# Fitting a nanobody to a short chain dehydrogenase

The surface this nanobody covers is largely hydrophobic, made up of one face of a helix, a neighboring strand and the tip of the N-terminus. It belongs to a short chain dehydrogenase family protein from Actinomycetota, and the sequence here may be just one domain.

Target: MELAQKRVLITGASRGIGEALAHAFAGAGATVALVARTEGLLRTLAVELGGSAHIADLSDPGQVATLIDRVEDEVGPIDVLVNNAGIDNSTGALLTRPTTICEK

Starting nanobody: QVQLVESGGGLVQPGGSLRLSCAASGFDVRDYLMSWVRQAPGEGFEWVSSIDPSGTIYDGDSAKGRFTTSRDDAKNTLYLQMSNLQPEDTGVYYCATLGLNDDNWFEVSWGQGTQVTVSS

In silico complex, binder last:
Amino acid sequence: MELAQKRVLITGASRGIGEALAHAFAGAGATVALVARTEGLLRTLAVELGGSAHIADLSDPGQVATLIDRVEDEVGPIDVLVNNAGIDNSTGALLTRPTTICEK
Amino acid sequence: QVQLVESGGGLVQPGGSLRLSCAASGFDVRDYLMSWVRQAPGEGFEWVSSIDPSGTIYDGDSAKGRFTTSRDDAKNTLYLQMSNLQPEDTGVYYCATLGLNDDNWFEVSWGQGTQVTVSS
């Protein structure tokens, strides 16, 4: 899947392997939308990568249910979701845009 | 179902070389961005390099000029050729990729890692 000009939402992005993968996707030409529970490190990373930061507590099903809509309202369509934070699908309103996958 | 197994790590002296392998199963390495990341002792994860489906390679700062990422499509295997290794390259090296779950989400998959130790 070619990532140039794609918008990638990454959960768990402020630390751990999620932060490293934010760099990897940005390095491959993706526009990153970074999601984490706390703001400080996330905003610093978003500025560094030229992306966006979105604060969400993903242990709260209400915030999970609205996450994609909130992010898309702010920055435009999300093409790829990278679920690094273990979002619970039983509460899920997170949607992918499978057209990116099918084009390959 | 998705599985990644890193290997090829070891103890080397400064200036030495290693070739790491990442054997993948349950998906085709040609279809996703494949990445090497590493974690030094007591530090966070650092992106090392990536290769995309077109074969384009993207290097982080630590890889430029010293490390070469490649992919053997027939063996479904990712490689990292490391040269001129220094003590700051010490750490656990992981390969990582996206895996599609049943809800059309991508999940990050990574292996157990392989230890690289550069010590005189």

Numbering runs sequentially along each chain, with no antibody scheme. All structures and binding outcomes here are computational estimates, and none has been measured.

At the start, the binder's framework residues V37, F45, W47 and W110 cover the target's helix side from G16 to G27. CDR1 and CDR2 reach the target's N-terminus and the helix around A28, while CDR3 runs along the strand from V80 to N83. Each mutant is built from the current lead, initially the starting nanobody, and compared with it.

## The helix face

Of the starting design and the Y58W/L98F/E107L mutant, the better predicted binder is the starting design, by a wide margin. In that design, binder Y58 rests on target G27 and A28, L98 meets F25, and E107 grazes N83. The mutant cannot be placed reliably on the target. Larger rings at 58 and 98 may crowd the helix, but the three mutations cannot be judged separately.

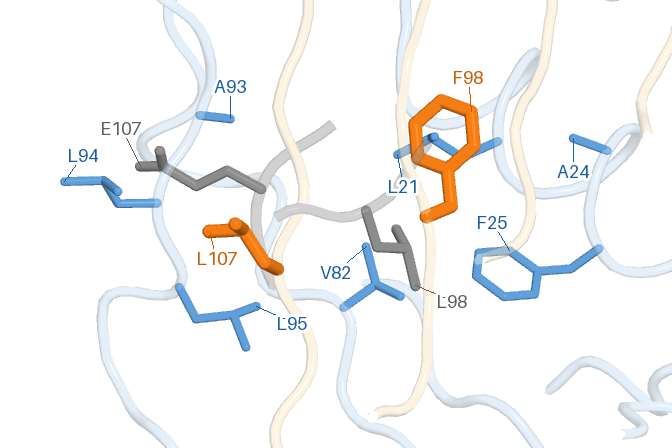
L98F and E107L near target L21, F25 and V82, with old side chains gray, new ones orange and target residues blue. In every panel, a dashed line is a polar contact in that particular model; the text goes by what most predictions agree on, which may be fewer bonds.

With Y32L/S35R/L98V in place, predicted binding is much weaker than for the lead. Binder Y32 and S35 originally just brush target M1 and A24, and L98 touches F25. Again no dependable complex emerges. Arginine may be too long and charged for this nonpolar face, and valine may fall short of F25.

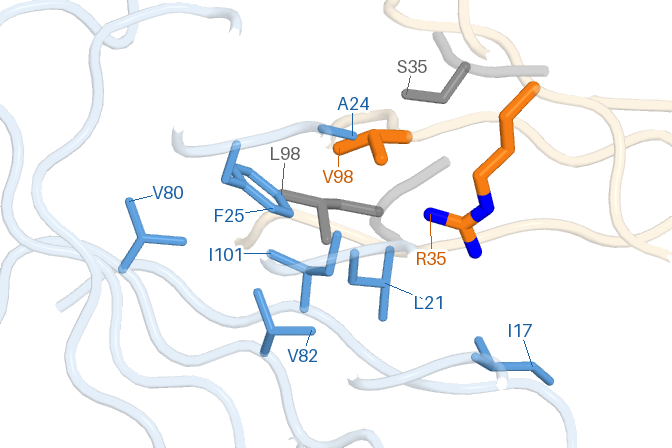
L98V and S35R near target L21, A24 and F25.

## The N-terminus and the strand

With L33F/D103P/W105H, predicted binding comes out stronger, and this mutant becomes the current lead. The binder settles into a different position. F33 keeps leucine's contacts with target L3, F25 and A28 and adds A24, plausibly because a flat ring covers more of this hydrophobic patch. H105 only skims target L81, where tryptophan lay against L81, N83 and T96. Position 103 has no lasting contact before or after. The ring at 33 is a tempting explanation, but the gain belongs to the set.

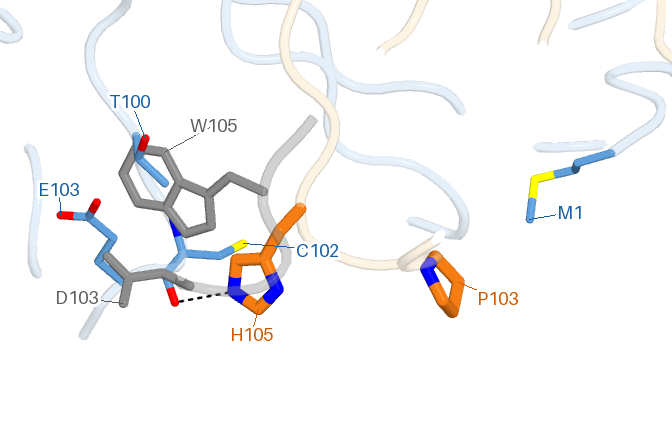
W105H and D103P with target M1, T100, C102 and E103, the old binder overlaid on the new pose.

P53A/Y58F/N101R/F106Y is predicted to be favorable for binding, and all four mutations carry forward. Binder A53 keeps proline's contact with target M1 and adds a backbone hydrogen bond to it. Unlike proline, alanine has a backbone NH to donate, which may help. F58 covers target G27 as well as A28. Y106 trades contact with target V82 for M1, keeping V80 and the backbone bonds to L81 and N83, while position 101 stays off the target. Nearby, binder D31 regains the backbone bond to M1 that it had at the start, and S54 meets target E2.

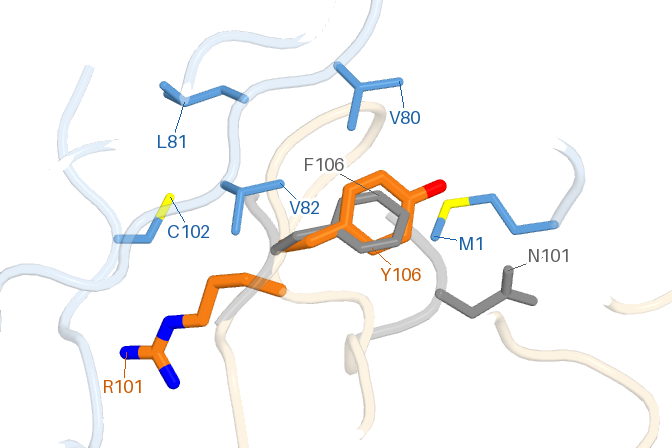
F106Y and N101R with target M1, V80, L81 and V82.

With F33L/A53P/H105W/Y106F, which restores four starting residues, predicted affinity drops sharply and the lead stays. The binder moves, L33 loses target A24 and F25, and P53 gives up the backbone bond to M1, hardly reaching it. Binder S54 leaves E2, and L98 leaves M1. W105 picks up target T96 and F106 picks up V82, evidently without compensating. At least some of the four replaced residues seem to matter.

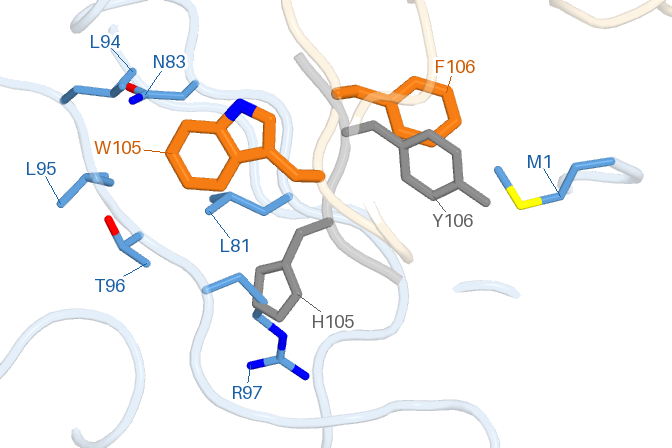
Y106F and H105W with target M1, L81, N83 and T96.

Between the lead and D52Q/A53E/Y106F, the predictions favor the lead. Binder Q52 touches target E2 as aspartate did, and F106 keeps tyrosine's contacts. E53 still meets target M1, but a side-chain hydrogen bond replaces the backbone pairing. Binder D31 also loses its bond to M1, and S54 its contact with E2. A disturbed grip on the N-terminus may outweigh any benefit of removing the like charge at 52.

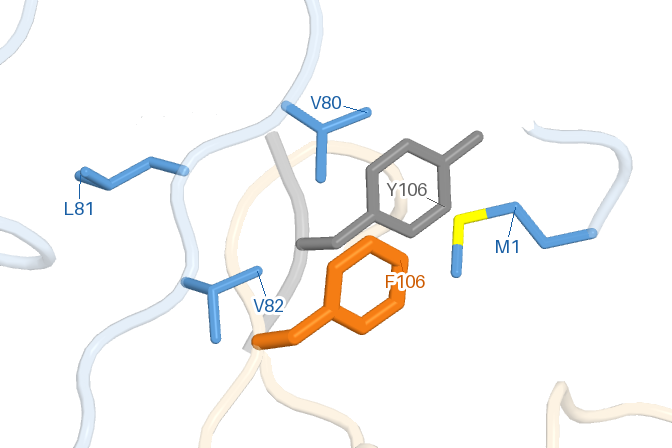
Y106F beside target M1, V80, L81 and V82.

With F58V/A96L/D102Y/H105W in place, modelled binding is weaker than for the lead, despite new contacts. Binder L96 presses against target I17 and L21, which alanine only grazed. Y102 brushes target N89, S90 and T96, W105 extends beyond L81 to N83, N89 and L95, and E107 hydrogen bonds to N83. However, the smaller V58 loses target A28, F33 loses A24 and A28, and D31 loses its bond to M1. The gains around CDR3 apparently do not make up for those losses.

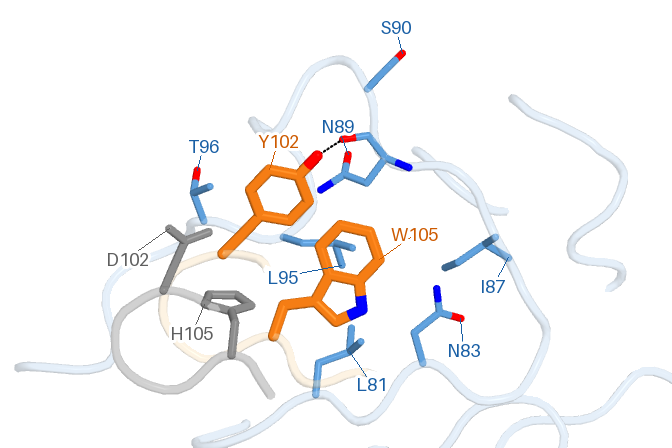
H105W and D102Y with target L81, N83, N89 and L95.

With S35M/A53I/Y106F, computed binding comes out far weaker than for the lead. Binder M35 rests on target L21, which serine only grazed, but the nanobody sits differently. I53 touches target M1 without the backbone bond, and F106 pairs with target I101 instead of L81 and N83. The D31 bond to M1 also goes, as do the contacts of F33 with F25 and S54 with E2. Phenylalanine at 106 holds the strand in other designs, so added bulk at 35 or 53 is the likelier cause.

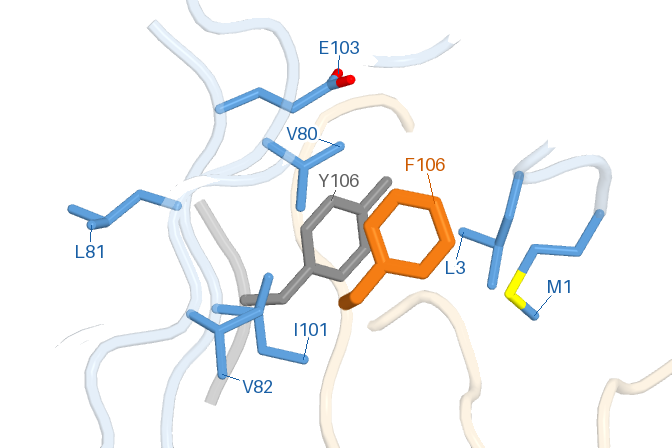
Y106F with target M1, V80, L81 and I101.

## The hydrophobic patch around target F25

F33W is predicted to be unfavorable for binding, so F33 stays. Tryptophan retains target L3, A24, F25 and A28 and adds M1. In CDR3, H105 gains a hydrogen bond to target L95, and V108 one to N83. But CDR2 loosens: A53 loses its backbone bond to M1, S54 leaves E2, and F58 leaves G27. The larger ring probably fits at its neighbors' expense.

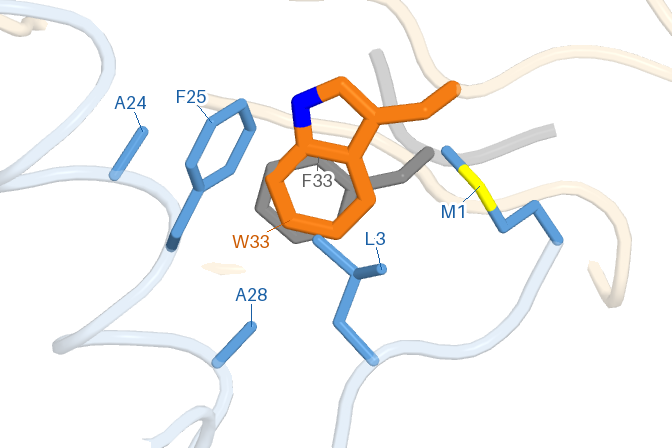
F33W among target M1, L3, A24, F25 and A28.

With F33R/L98Q/Y106T, affinity is expected to fall steeply from the lead's. The mutant has no trustworthy placement on the target. In the lead, F33 covers the patch around target F25, L98 bridges M1, F25 and V82, and Y106 lies on M1 and V80. Putting charged or polar side chains at all three sites likely strips away much of the hydrophobic contact.

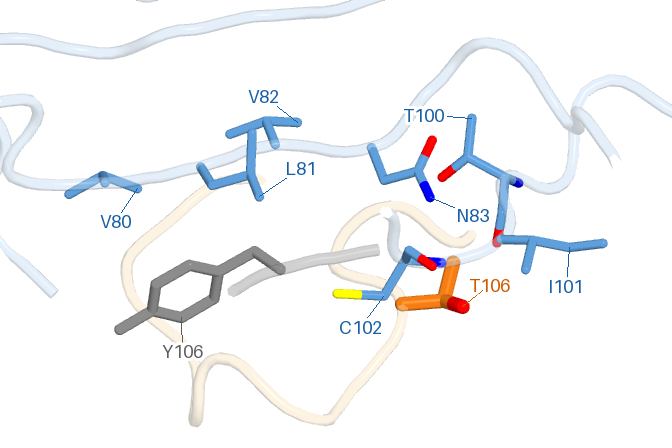
Y106T near target V80, L81, V82 and N83, overlaid on the lead's pose.

Of the lead and F33L/D52L/D102G/H105W, the lead is by far the better predicted binder. The mutations shrink the side chain over target F25, put a hydrophobe beside target E2, add flexibility at a CDR3 position with no stable contact, and enlarge the ring at target L81. No convincing complex forms in the model, so contacts cannot say which change hurts.

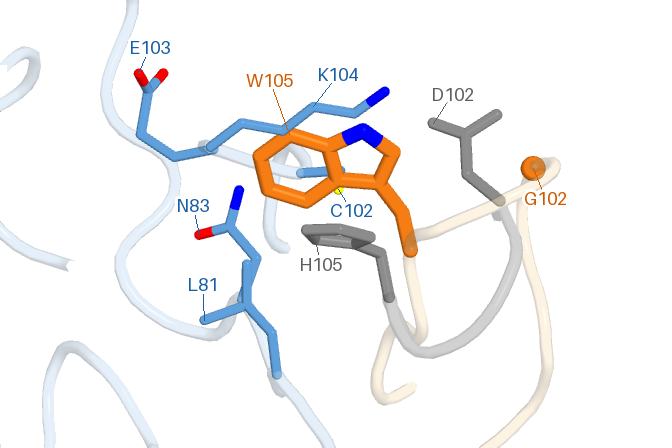
H105W and D102G near target L81, N83 and C102, overlaid on the lead's pose.

With L98Y in place, predicted binding is weaker than for the lead. Tyrosine keeps target F25 but exchanges M1 and V82 for V80, and the binder repositions. H105 loses target L81, while Y106 loses M1 and its backbone bond to L81. Leucine seems to suit the space between helix and strand, whereas a rigid ring may push CDR3 out of line.

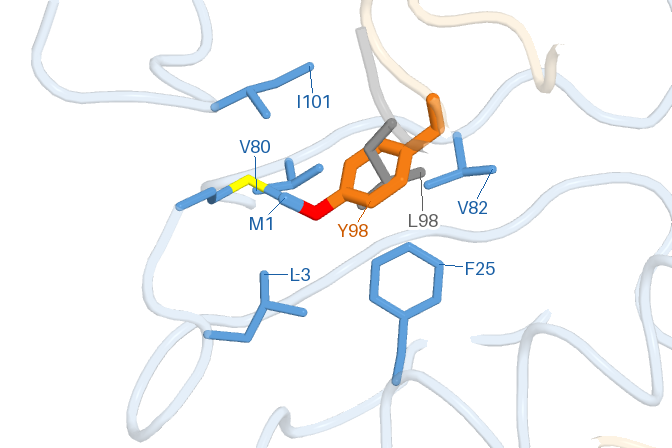
L98Y among target M1, F25, V80 and V82.

## The rim of the interface

With E107D, modelled binding comes out stronger, making this mutant the current lead. Glutamate only grazed target N83, whereas aspartate hydrogen bonds to it, and binder V108 gains a backbone bond to the same residue. The charge is unchanged, so the shorter side chain probably positions its carboxylate better and lets CDR3 lie closer to the strand.

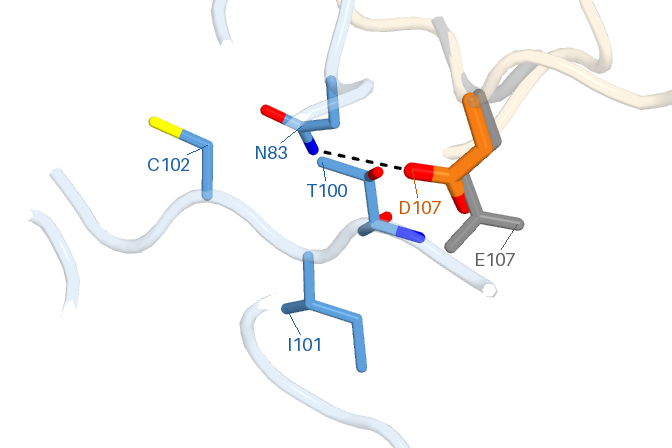
E107D beside target N83.

D28T/Y32G/D102S is favorable for predicted binding, and all three mutations join the lead. Binder positions 28 and 102 stay clear of the target, and G32 only brushes target M1, as tyrosine did. The one new contact is between binder F33 and M1. Glycine may give CDR1 room to settle, but the contacts explain little of this gain.

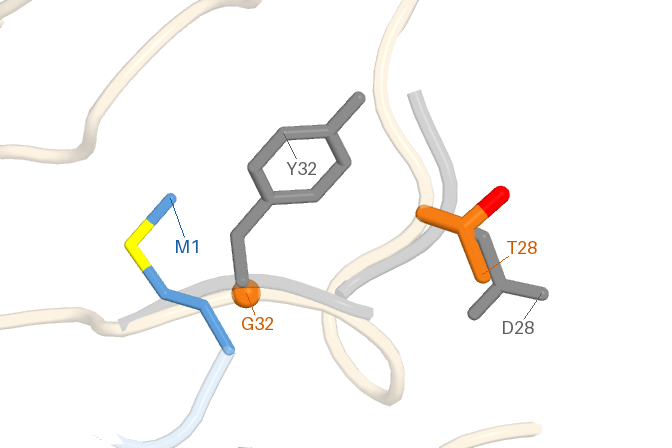
Y32G and D28T with target M1.

With F58Y, predicted affinity stays about the same, and the lead keeps F58. Both rings lie over target G27 and A28. These small residues leave a flat surface that suits an aromatic ring, and the hydroxyl appears to add nothing.

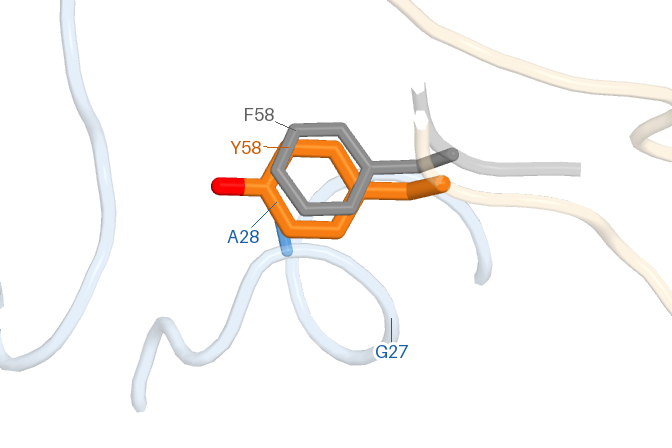
F58Y over target G27 and A28.

## Small side chains facing the helix and N-terminus

Of the lead and the S35R mutant, the lead is the much better predicted binder. Serine sits lightly against target L21 and A24, and with arginine the binder cannot be placed with any certainty. A long, charged side chain probably finds neither room nor a partner here. This mutation alone could account for the result of Y32L/S35R/L98V.

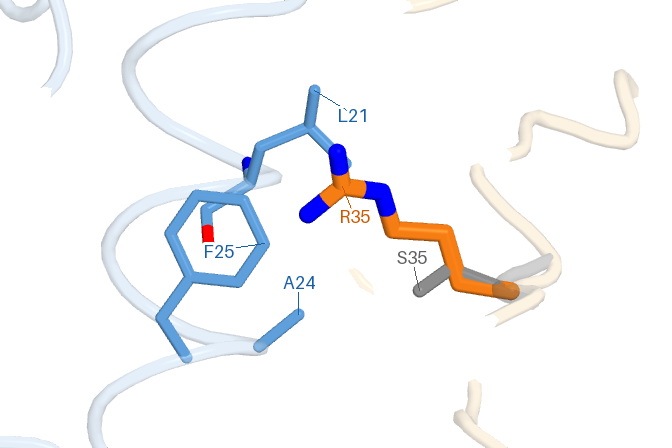
S35R near target L21, A24 and F25, overlaid on the lead's pose.

With A53L/S54G/Y106H in place, computed binding is far weaker than for the lead, and the binder sits in an altered position. L53 touches target M1 but loses the backbone bond, and G54 lets go of E2. H106 loses target M1, V80 and the bond to L81, keeping only its bond to N83. Binder D31 and F33 also release M1, and D52 leaves E2. Both the N-terminal grip and the strand pairing loosen, though no single mutation can be blamed.

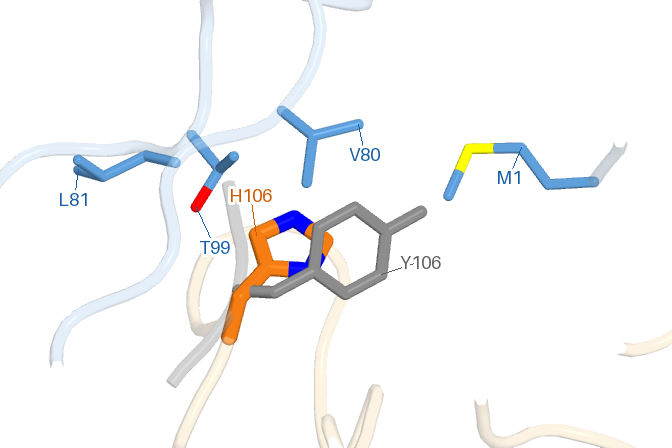
Y106H with target M1, V80 and L81.

## What this surface wants

The best design overall carries D28T/Y32G/L33F/P53A/Y58F/N101R/D102S/D103P/W105H/F106Y/E107D. Its modelled interface is confident, and it is predicted to bind far better than the start.

Best design: QVQLVESGGGLVQPGGSLRLSCAASGFTVRDGFMSWVRQAPGEGFEWVSSIDASGTIFDGDSAKGRFTTSRDDAKNTLYLQMSNLQPEDTGVYYCATLGLRSPNHYDVSWGQGTQVTVSS

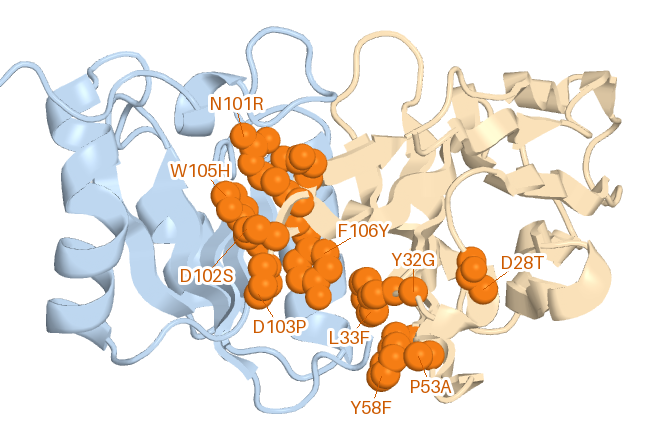
The whole final complex, target pale blue and binder pale orange, with side chains that differ from the start as orange spheres.

On the helix side, the predictions favor hydrophobic side chains of the right size: F33 over target L3, A24, F25 and A28, L98 between M1, F25 and V82, and phenylalanine or tyrosine at 58 over G27 and A28. Binder V37, F45, W47 and W110 complete the cover, though they are never varied. Position 35 does best as a small serine.

At the ends of the interface, the predictions favor backbone pairing. Binder D31 and A53 bond to target M1, with D52 and S54 beside E2. N104, Y106 and V108 pair with the strand at target L81 and N83, and D107 adds its own bond to N83. H105 lies on target L81 and L95. Support for A53, H105 and Y106 comes only from combined mutations.

The clearest things to avoid are arginine at 35, tryptophan at 33 and tyrosine at 98, each unfavorable alone in the predictions. Larger residues at 53 and polar replacements across the hydrophobic patch are also suspect. Extra contacts tend not to pay when they cost the hold on the target's N-terminus or strand.